Biochemist: The target is a bacterial lytic transglycosylase domain-containing protein: MAKLMTLLVAAALLLGRGARADGDQLDAHIRAVLQKFGADVDGMPPDFSANVRAQRDAILRGTDARVLLQRKSQYWPMISKQLSDRSLPPELGYVVWVESDFEPGAKNTTSAGLWQFTATTARRFGLRVDPTVDERLDPEKSTRAAADYLAKLMSEFGPESFMLSLAGYNMGESMLRQSLQRVAQTQGGLRNAAHDFWHLWRMKLLSDETRSYVPRVIAAAVIGGHLDAYGFDASGR

The starting design is a 75-residue minibinder: MTTSRLTPEELRALERQLARAVSRVRRLRRRSRGGPRREVRRAARDAADELDDDFPGLDNGLMQQIIEQLQRAAA

The predicted pose of the binder on its target:
Amino acid sequence: MAKLMTLLVAAALLLGRGARADGDQLDAHIRAVLQKFGADVDGMPPDFSANVRAQRDAILRGTDARVLLQRKSQYWPMISKQLSDRSLPPELGYVVWVESDFEPGAKNTTSAGLWQFTATTARRFGLRVDPTVDERLDPEKSTRAAADYLAKLMSEFGPESFMLSLAGYNMGESMLRQSLQRVAQTQGGLRNAAHDFWHLWRMKLLSDETRSYVPRVIAAAVIGGHLDAYGFDASGR
Amino acid sequence: MTTSRLTPEELRALERQLARAVSRVRRLRRRSRGGPRREVRRAARDAADELDDDFPGLDNGLMQQIIEQLQRAAA
């Protein structure tokens, strides 16, 4: 009895140390991504980071690392170049993981391709979508359209406002603009791009879908930037 | 510089386009009964953004009413 209880207490303490160390490492990785995305790192709400952790765990449970990394290696150089050419952080390319698992042929009733454009949004950004051709399925053309869309969102909502660009990509710029006007009213008519996403979050002015979407992109960027730390090192690239 | 008013012609065009958008969203919702609502929400999102692009003179109050109608149609 006494030896067994000692071993159980030691095992519990070791498990507690492992869980705390994982939490500290994840927080550091989240903060690095937020900094690249222009958010005030110190302003991050605790429930935002908890949501990122939940999304990280869901991605790890639902993803075959070998398959995902093989697909990513085919498109990432082109994706990162087109984002960088528009002064966008390459980490915005993790939208592709969230939207399609890097499958260029991904298609459902409304959305298609790496970036999961609807036909309406695709045409707004210069993609041809008709009965004979669907350019949403073309990796290079759809990436150009997505980079143009993300750049337009950044231009409207402020330089270095990549958290807002992610929100706009999911909920639409019109709904985001309305929500940001509500934030500005509470801030005396002033906007601060580094804090605006946190205000939207705390004031519950993001849709339920967007409240999951943005943390999921952050989680994908965390895993993608730290493959060894999260068990994604089967191919090394 | 934005204007807070549409011409009567622009307002009639907006009303026709909004009515068509609401009808499309309602049809998608009916076809999606019991199924995933993401398609319906994306259609409402796209419609709001398309109207905003097509009518750059929309003021904040009118745009808010448009968004609410599209969201109700999607609900």

Where do they meet?

Structural biologist: Every structure and outcome here is computed, and none is measured. The binder relies mainly on its second helix, where R41, R42, D52 and D53 form salt bridges with target E209, E99, R177 and R124, respectively. Binder D46 hydrogen-bonds to target T118 and T121, and binder D49 to target E173 and S174. From the third helix, N60 hydrogen-bonds to target Q181, while I67 rests against target S174, M175 and Q178.

Biochemist: With that design as the baseline, what do the binder mutations R45->E and Q64->M do?

Structural biologist: The modelled interface deteriorates. R45 hydrogen-bonds to the backbone of target Y169 and N170, whereas glutamate loses those bonds and lies against target M171 and M175, probably poor company for a carboxylate. Position 64 only grazes target Q178 either way, though its share is not isolated. Neither mutation is kept.

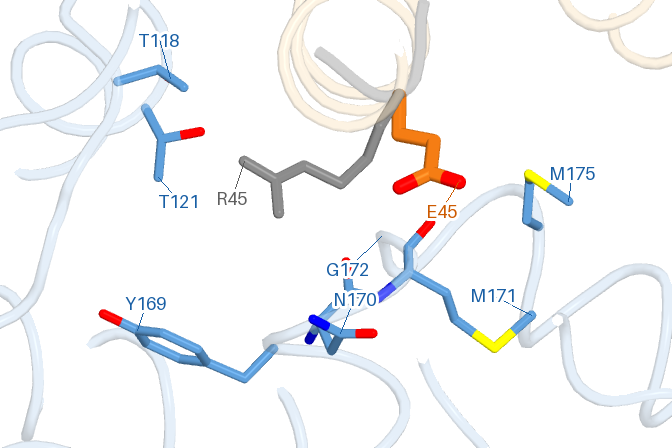
R45->E near target Y169, N170, M171 and M175, with the old side chain gray, the new one orange and target residues blue. In every panel, a dashed line is a polar contact in that particular model; the discussion ignores those that don't recur across predictions.

Biochemist: What about E39->H with A48->D?

Structural biologist: That pair comes out far behind in the prediction. In the baseline, E39 leans on target T110 and A48 brushes target S174. The variant cannot be placed reliably, so there are no new contacts to explain the loss.

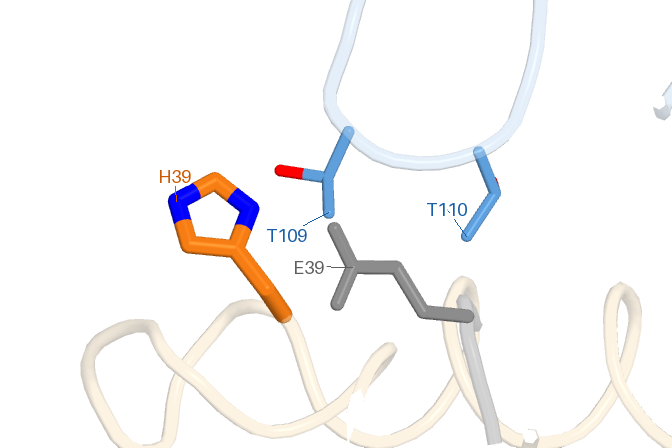
E39->H near target T109 and T110, with the variant laid onto the earlier design's pose.

Biochemist: And E39->N with A48->S?

Structural biologist: Predicted affinity falls steeply, again without a dependable binding mode. Both steps remove the acid near target T110 and replace an alanine, which favors helices, with a polar residue. Either change could be responsible.

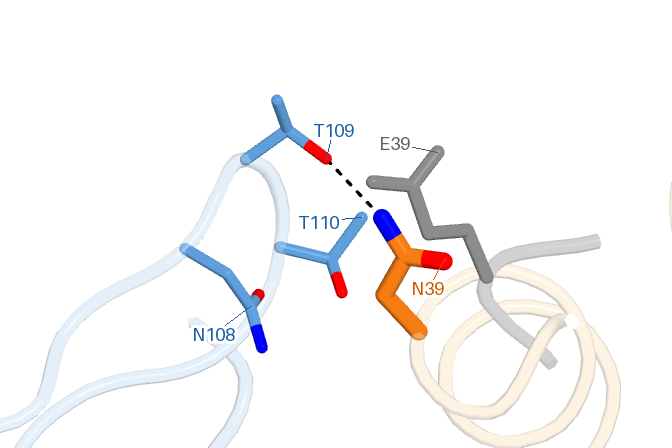
E39->N beside target N108, T109 and T110.

Biochemist: How do R45->Q and A48->K fare?

Structural biologist: They are predicted to be very harmful, and the binder's placement becomes uncertain. Glutamine may not reach the target backbone as arginine does, and lysine may crowd target S174. Position 48 has changed only alongside other mutations, so a need for alanine remains a suspicion.

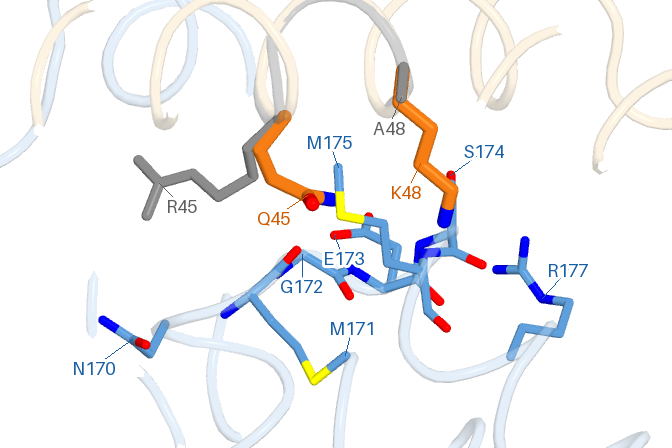
R45->Q and A48->K near target N170, M171, S174 and R177, with the variant laid onto the earlier design's pose.

Biochemist: Still from the starting design, what happens with R45->Y and A47->L?

Structural biologist: The modelled interface improves, and this becomes the baseline. Y45 gives up arginine's backbone hydrogen bonds and settles against target M171 and M175. L47 just reaches target T120, where alanine has no lasting contact. Elsewhere, binder L28 meets target T110 and binder E39 hydrogen-bonds to target N108, while binder R42 loses its bond to target S111.

Those same shifts accompany glutamate at 45, so they cannot explain the gain alone. A plausible difference is that an aromatic ring suits the greasy, polarizable methionines better than an acid does, although L47 may also contribute.

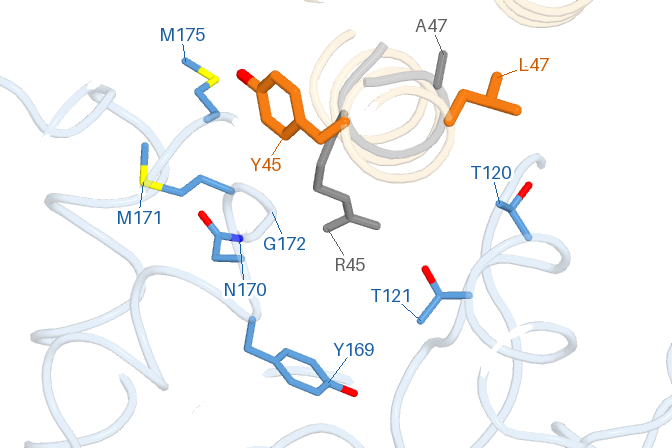
R45->Y and A47->L with target T120, M171 and M175.

Biochemist: What does D52->P do?

Structural biologist: It is predicted to impair binding severely and is dropped. D52 hydrogen-bonds to target S174 and pairs with target R177, while the proline variant has no credible placement. Proline lacks a backbone amide hydrogen, so it probably distorts the main binding helix.

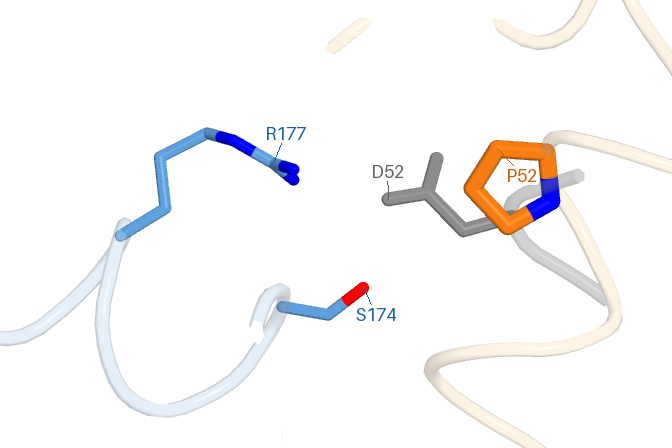
D52->P beside target S174 and R177.

Biochemist: And R42->L together with Y45->F?

Structural biologist: The modelled interface deteriorates badly, leaving no trustworthy arrangement to inspect. Leucine cannot replace the salt bridge from R42 to target E99, while phenylalanine keeps the ring at 45 and lacks only the hydroxyl. I suspect the lost charge, but this step cannot separate the two.

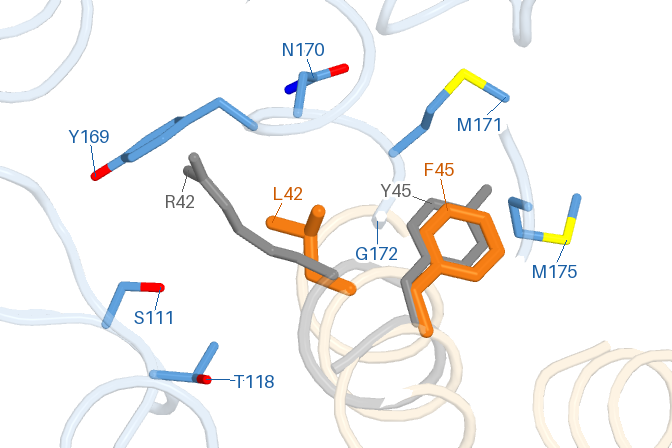
R42->L and Y45->F among target S111, T118, M171 and M175.

Biochemist: What comes of R41->Q with A43->P?

Structural biologist: Predicted affinity falls sharply, so the baseline stands. R41 normally pairs with target E209, and A43 sits against target T110. The variant's contacts cannot be trusted, but losing a salt bridge and putting proline in the helix could each be costly.

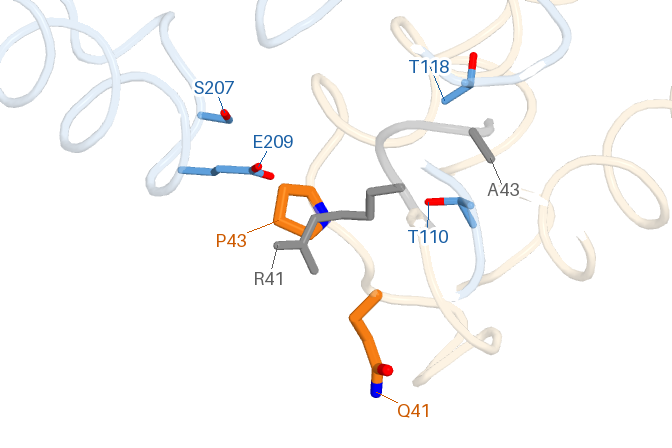
A43->P and R41->Q near target T110 and E209, with the variant laid onto the earlier design's pose.

Biochemist: How about D52->N and I67->L?

Structural biologist: They come out ahead in the prediction, and both carry forward. N52 only skims target S174 and R177, without aspartate's hydrogen bond and salt bridge. L67 keeps isoleucine's target neighbors, S174, M175 and Q178, and binder Q71 now also meets M175. The third helix may fit better, though neither mutation can take sole credit. The salt bridge at 52 looks dispensable here, which supports backbone distortion as the trouble with proline.

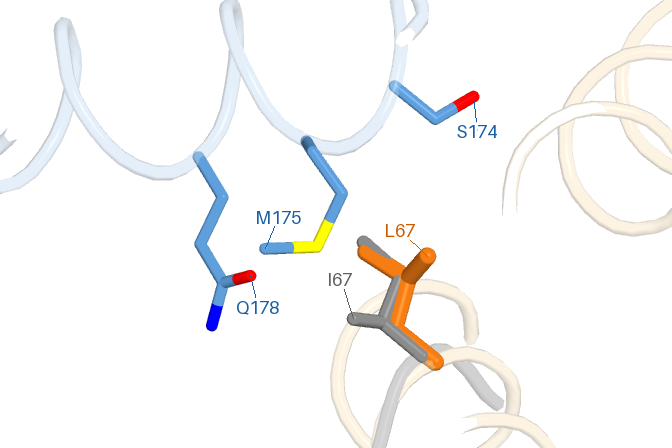
I67->L against target S174, M175 and Q178.

Biochemist: What follows from E39->D with E50->A?

Structural biologist: They are predicted to be harmless, but bring no gain and are not kept. The shorter acid at 39 still hydrogen-bonds to target N108, and touches target T110 without the former backbone hydrogen bond. E50 rests on target T120, whereas alanine only brushes T120 and R124. Binder R24 also ends up near the like charge of target R123. These changes may be minor or may cancel.

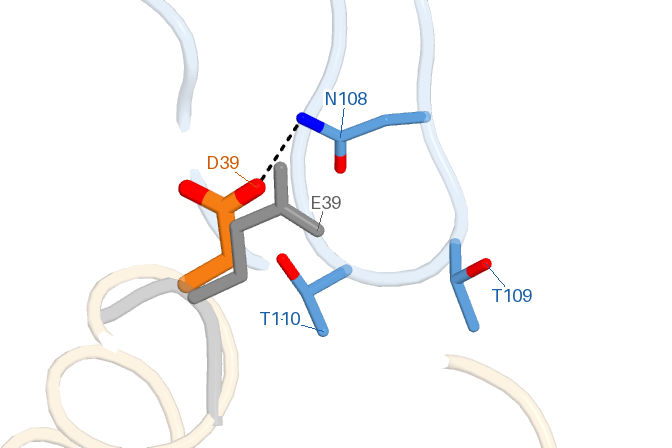
E39->D beside target N108, T109 and T110.

Biochemist: Suppose E39->D comes with P36->D instead?

Structural biologist: That combination is predicted to be harmful. D39 behaves as before, but binder A43 loses contact with target T110. Position 36 lies in a loop and has no stable target contact with either residue. Proline might help shape the approach to the second helix, though the contacts do not establish that.

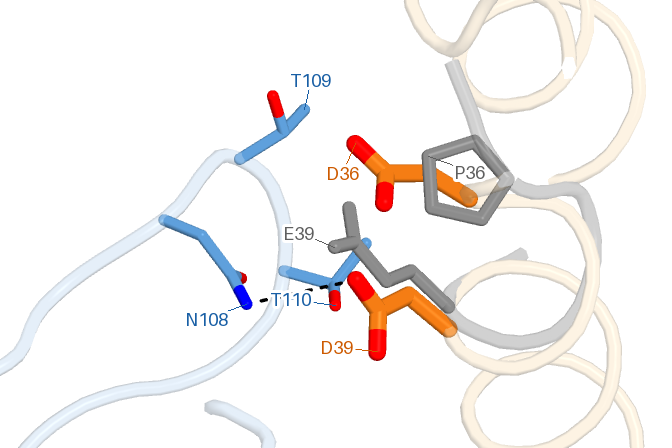
E39->D and P36->D with target N108, T109 and T110.

Biochemist: What about L28->D alone?

Structural biologist: Predicted affinity rises, and D28 joins the baseline. Both leucine and aspartate at this first-helix position lie against target T110, so the contacts do not explain the gain. Aspartate may better suit that polar target loop, or the binder's own nearby arginines.

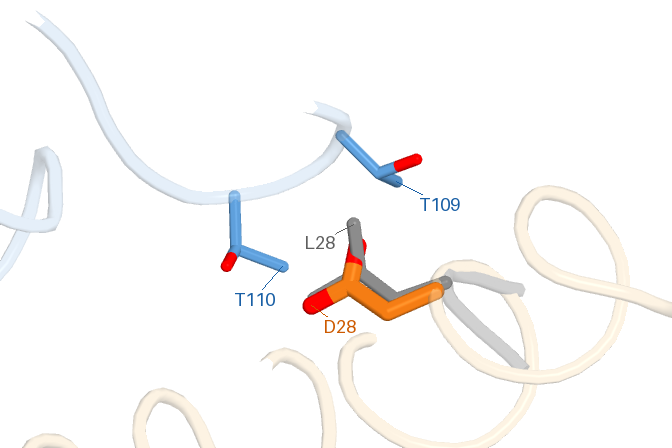
L28->D next to target T109 and T110.

Biochemist: And Q17->R with E39->D?

Structural biologist: The prediction is about level, and the baseline stays. Position 17, in the first helix, has no steady hold on the target either way. D39 keeps the backbone hydrogen bond to target T110 and hydrogen-bonds to target N108, which E39 simply rests against in this baseline. Either acid seems acceptable here.

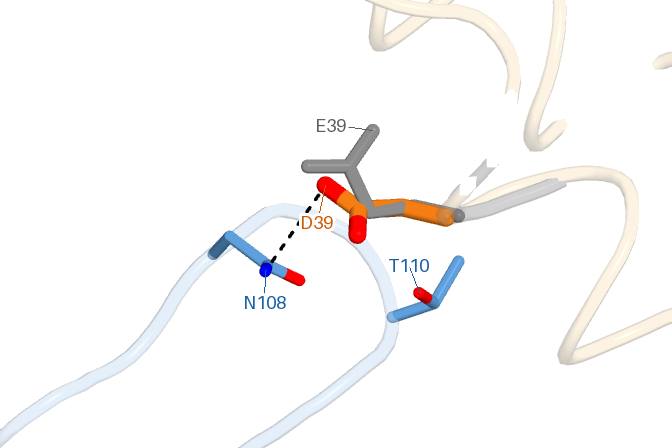
E39->D with target N108 and T110.

Biochemist: What do S32->A and E50->A change?

Structural biologist: Predicted affinity hardly moves, and neither is retained. Serine and alanine at 32 both graze target T109. A50 again trades glutamate's contact with target T120 for a light touch on T120 and R124, suggesting that E50 contributes little.

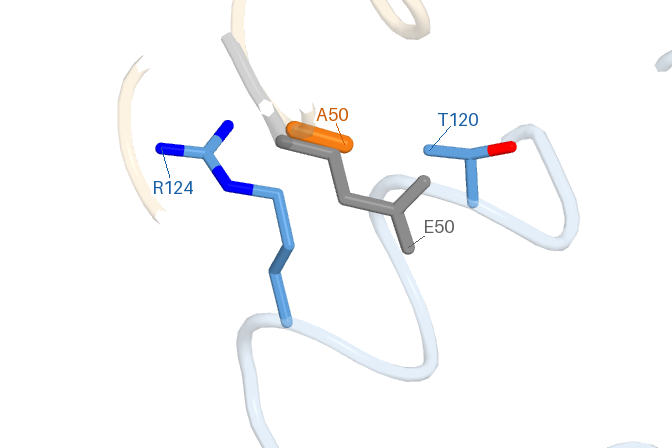
E50->A near target T120 and R124.

Biochemist: How does R24->Q with P36->D turn out?

Structural biologist: The modelled interface is essentially unchanged, so the baseline holds. Neither position engages the target consistently, before or after. Aspartate at 36 is tolerated in this setting, so the earlier loss may depend on its partner mutation or on the baseline.

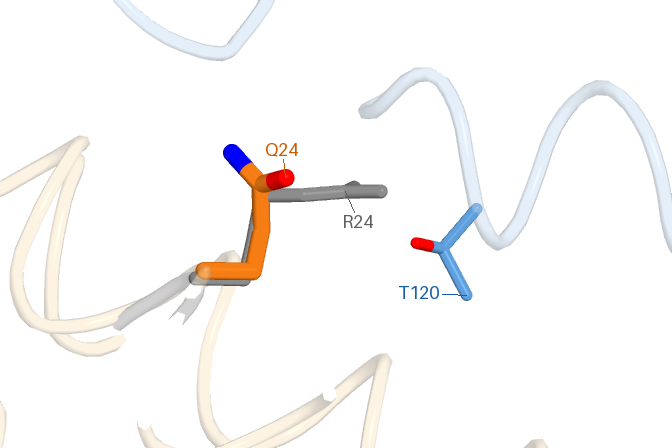
R24->Q with target T120.

Biochemist: And Q64->R?

Structural biologist: It is predicted to be harmless, with no benefit to carry forward. Glutamine and arginine alike make only glancing contact with target Q178 from the third helix, and the added charge finds no partner on the target.

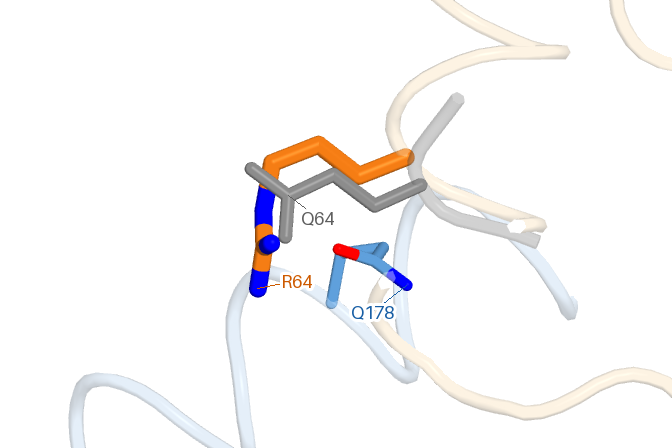
Q64->R beside target Q178.

Biochemist: Which design is best overall?

Structural biologist: The one carrying L28->D, R45->Y, A47->L, D52->N and I67->L. It comes out far ahead of the start in the prediction, with a confidently modelled interface.

Its sequence is: MTTSRLTPEELRALERQLARAVSRVRRDRRRSRGGPRREVRRAAYDLADELNDDFPGLDNGLMQQILEQLQRAAA

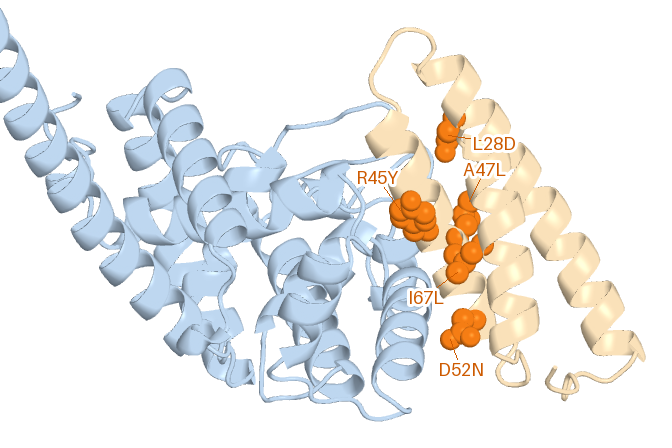
The whole final complex, with the target pale blue, the binder pale orange and side chains that differ from the start as orange spheres.

Biochemist: So what does this target want from a binder?

Structural biologist: The predictions favor an unbroken helix that combines charge pairing with nonpolar packing. Binder R41 and R42 pair with target E209 and E99. Binder D46 hydrogen-bonds to target T118 and T121, D49 to target E173 and S174, and D53 pairs with target R124. These aspartates are never varied, so their importance is inferred from contacts alone.

Around target M171 and M175, the favored design offers tyrosine at 45, with L67 and Q71 also meeting M175, while L47 rests on target T120 and N60 bonds to target Q181. The gains involving 45, 47, 52 and 67 come in pairs, so individual credit is uncertain. Beside the target loop from N108 to T110, the predictions prefer aspartate to leucine at 28 and usually accept either acid at 39. Positions 17, 24, 32, 50 and 64 appear tolerant.

The predictions argue against proline in the binding helix and an acid facing the methionines. Replacing R41, R42 or A48, or removing the acid at 39, also looks risky, though each of those warnings rests on paired mutations.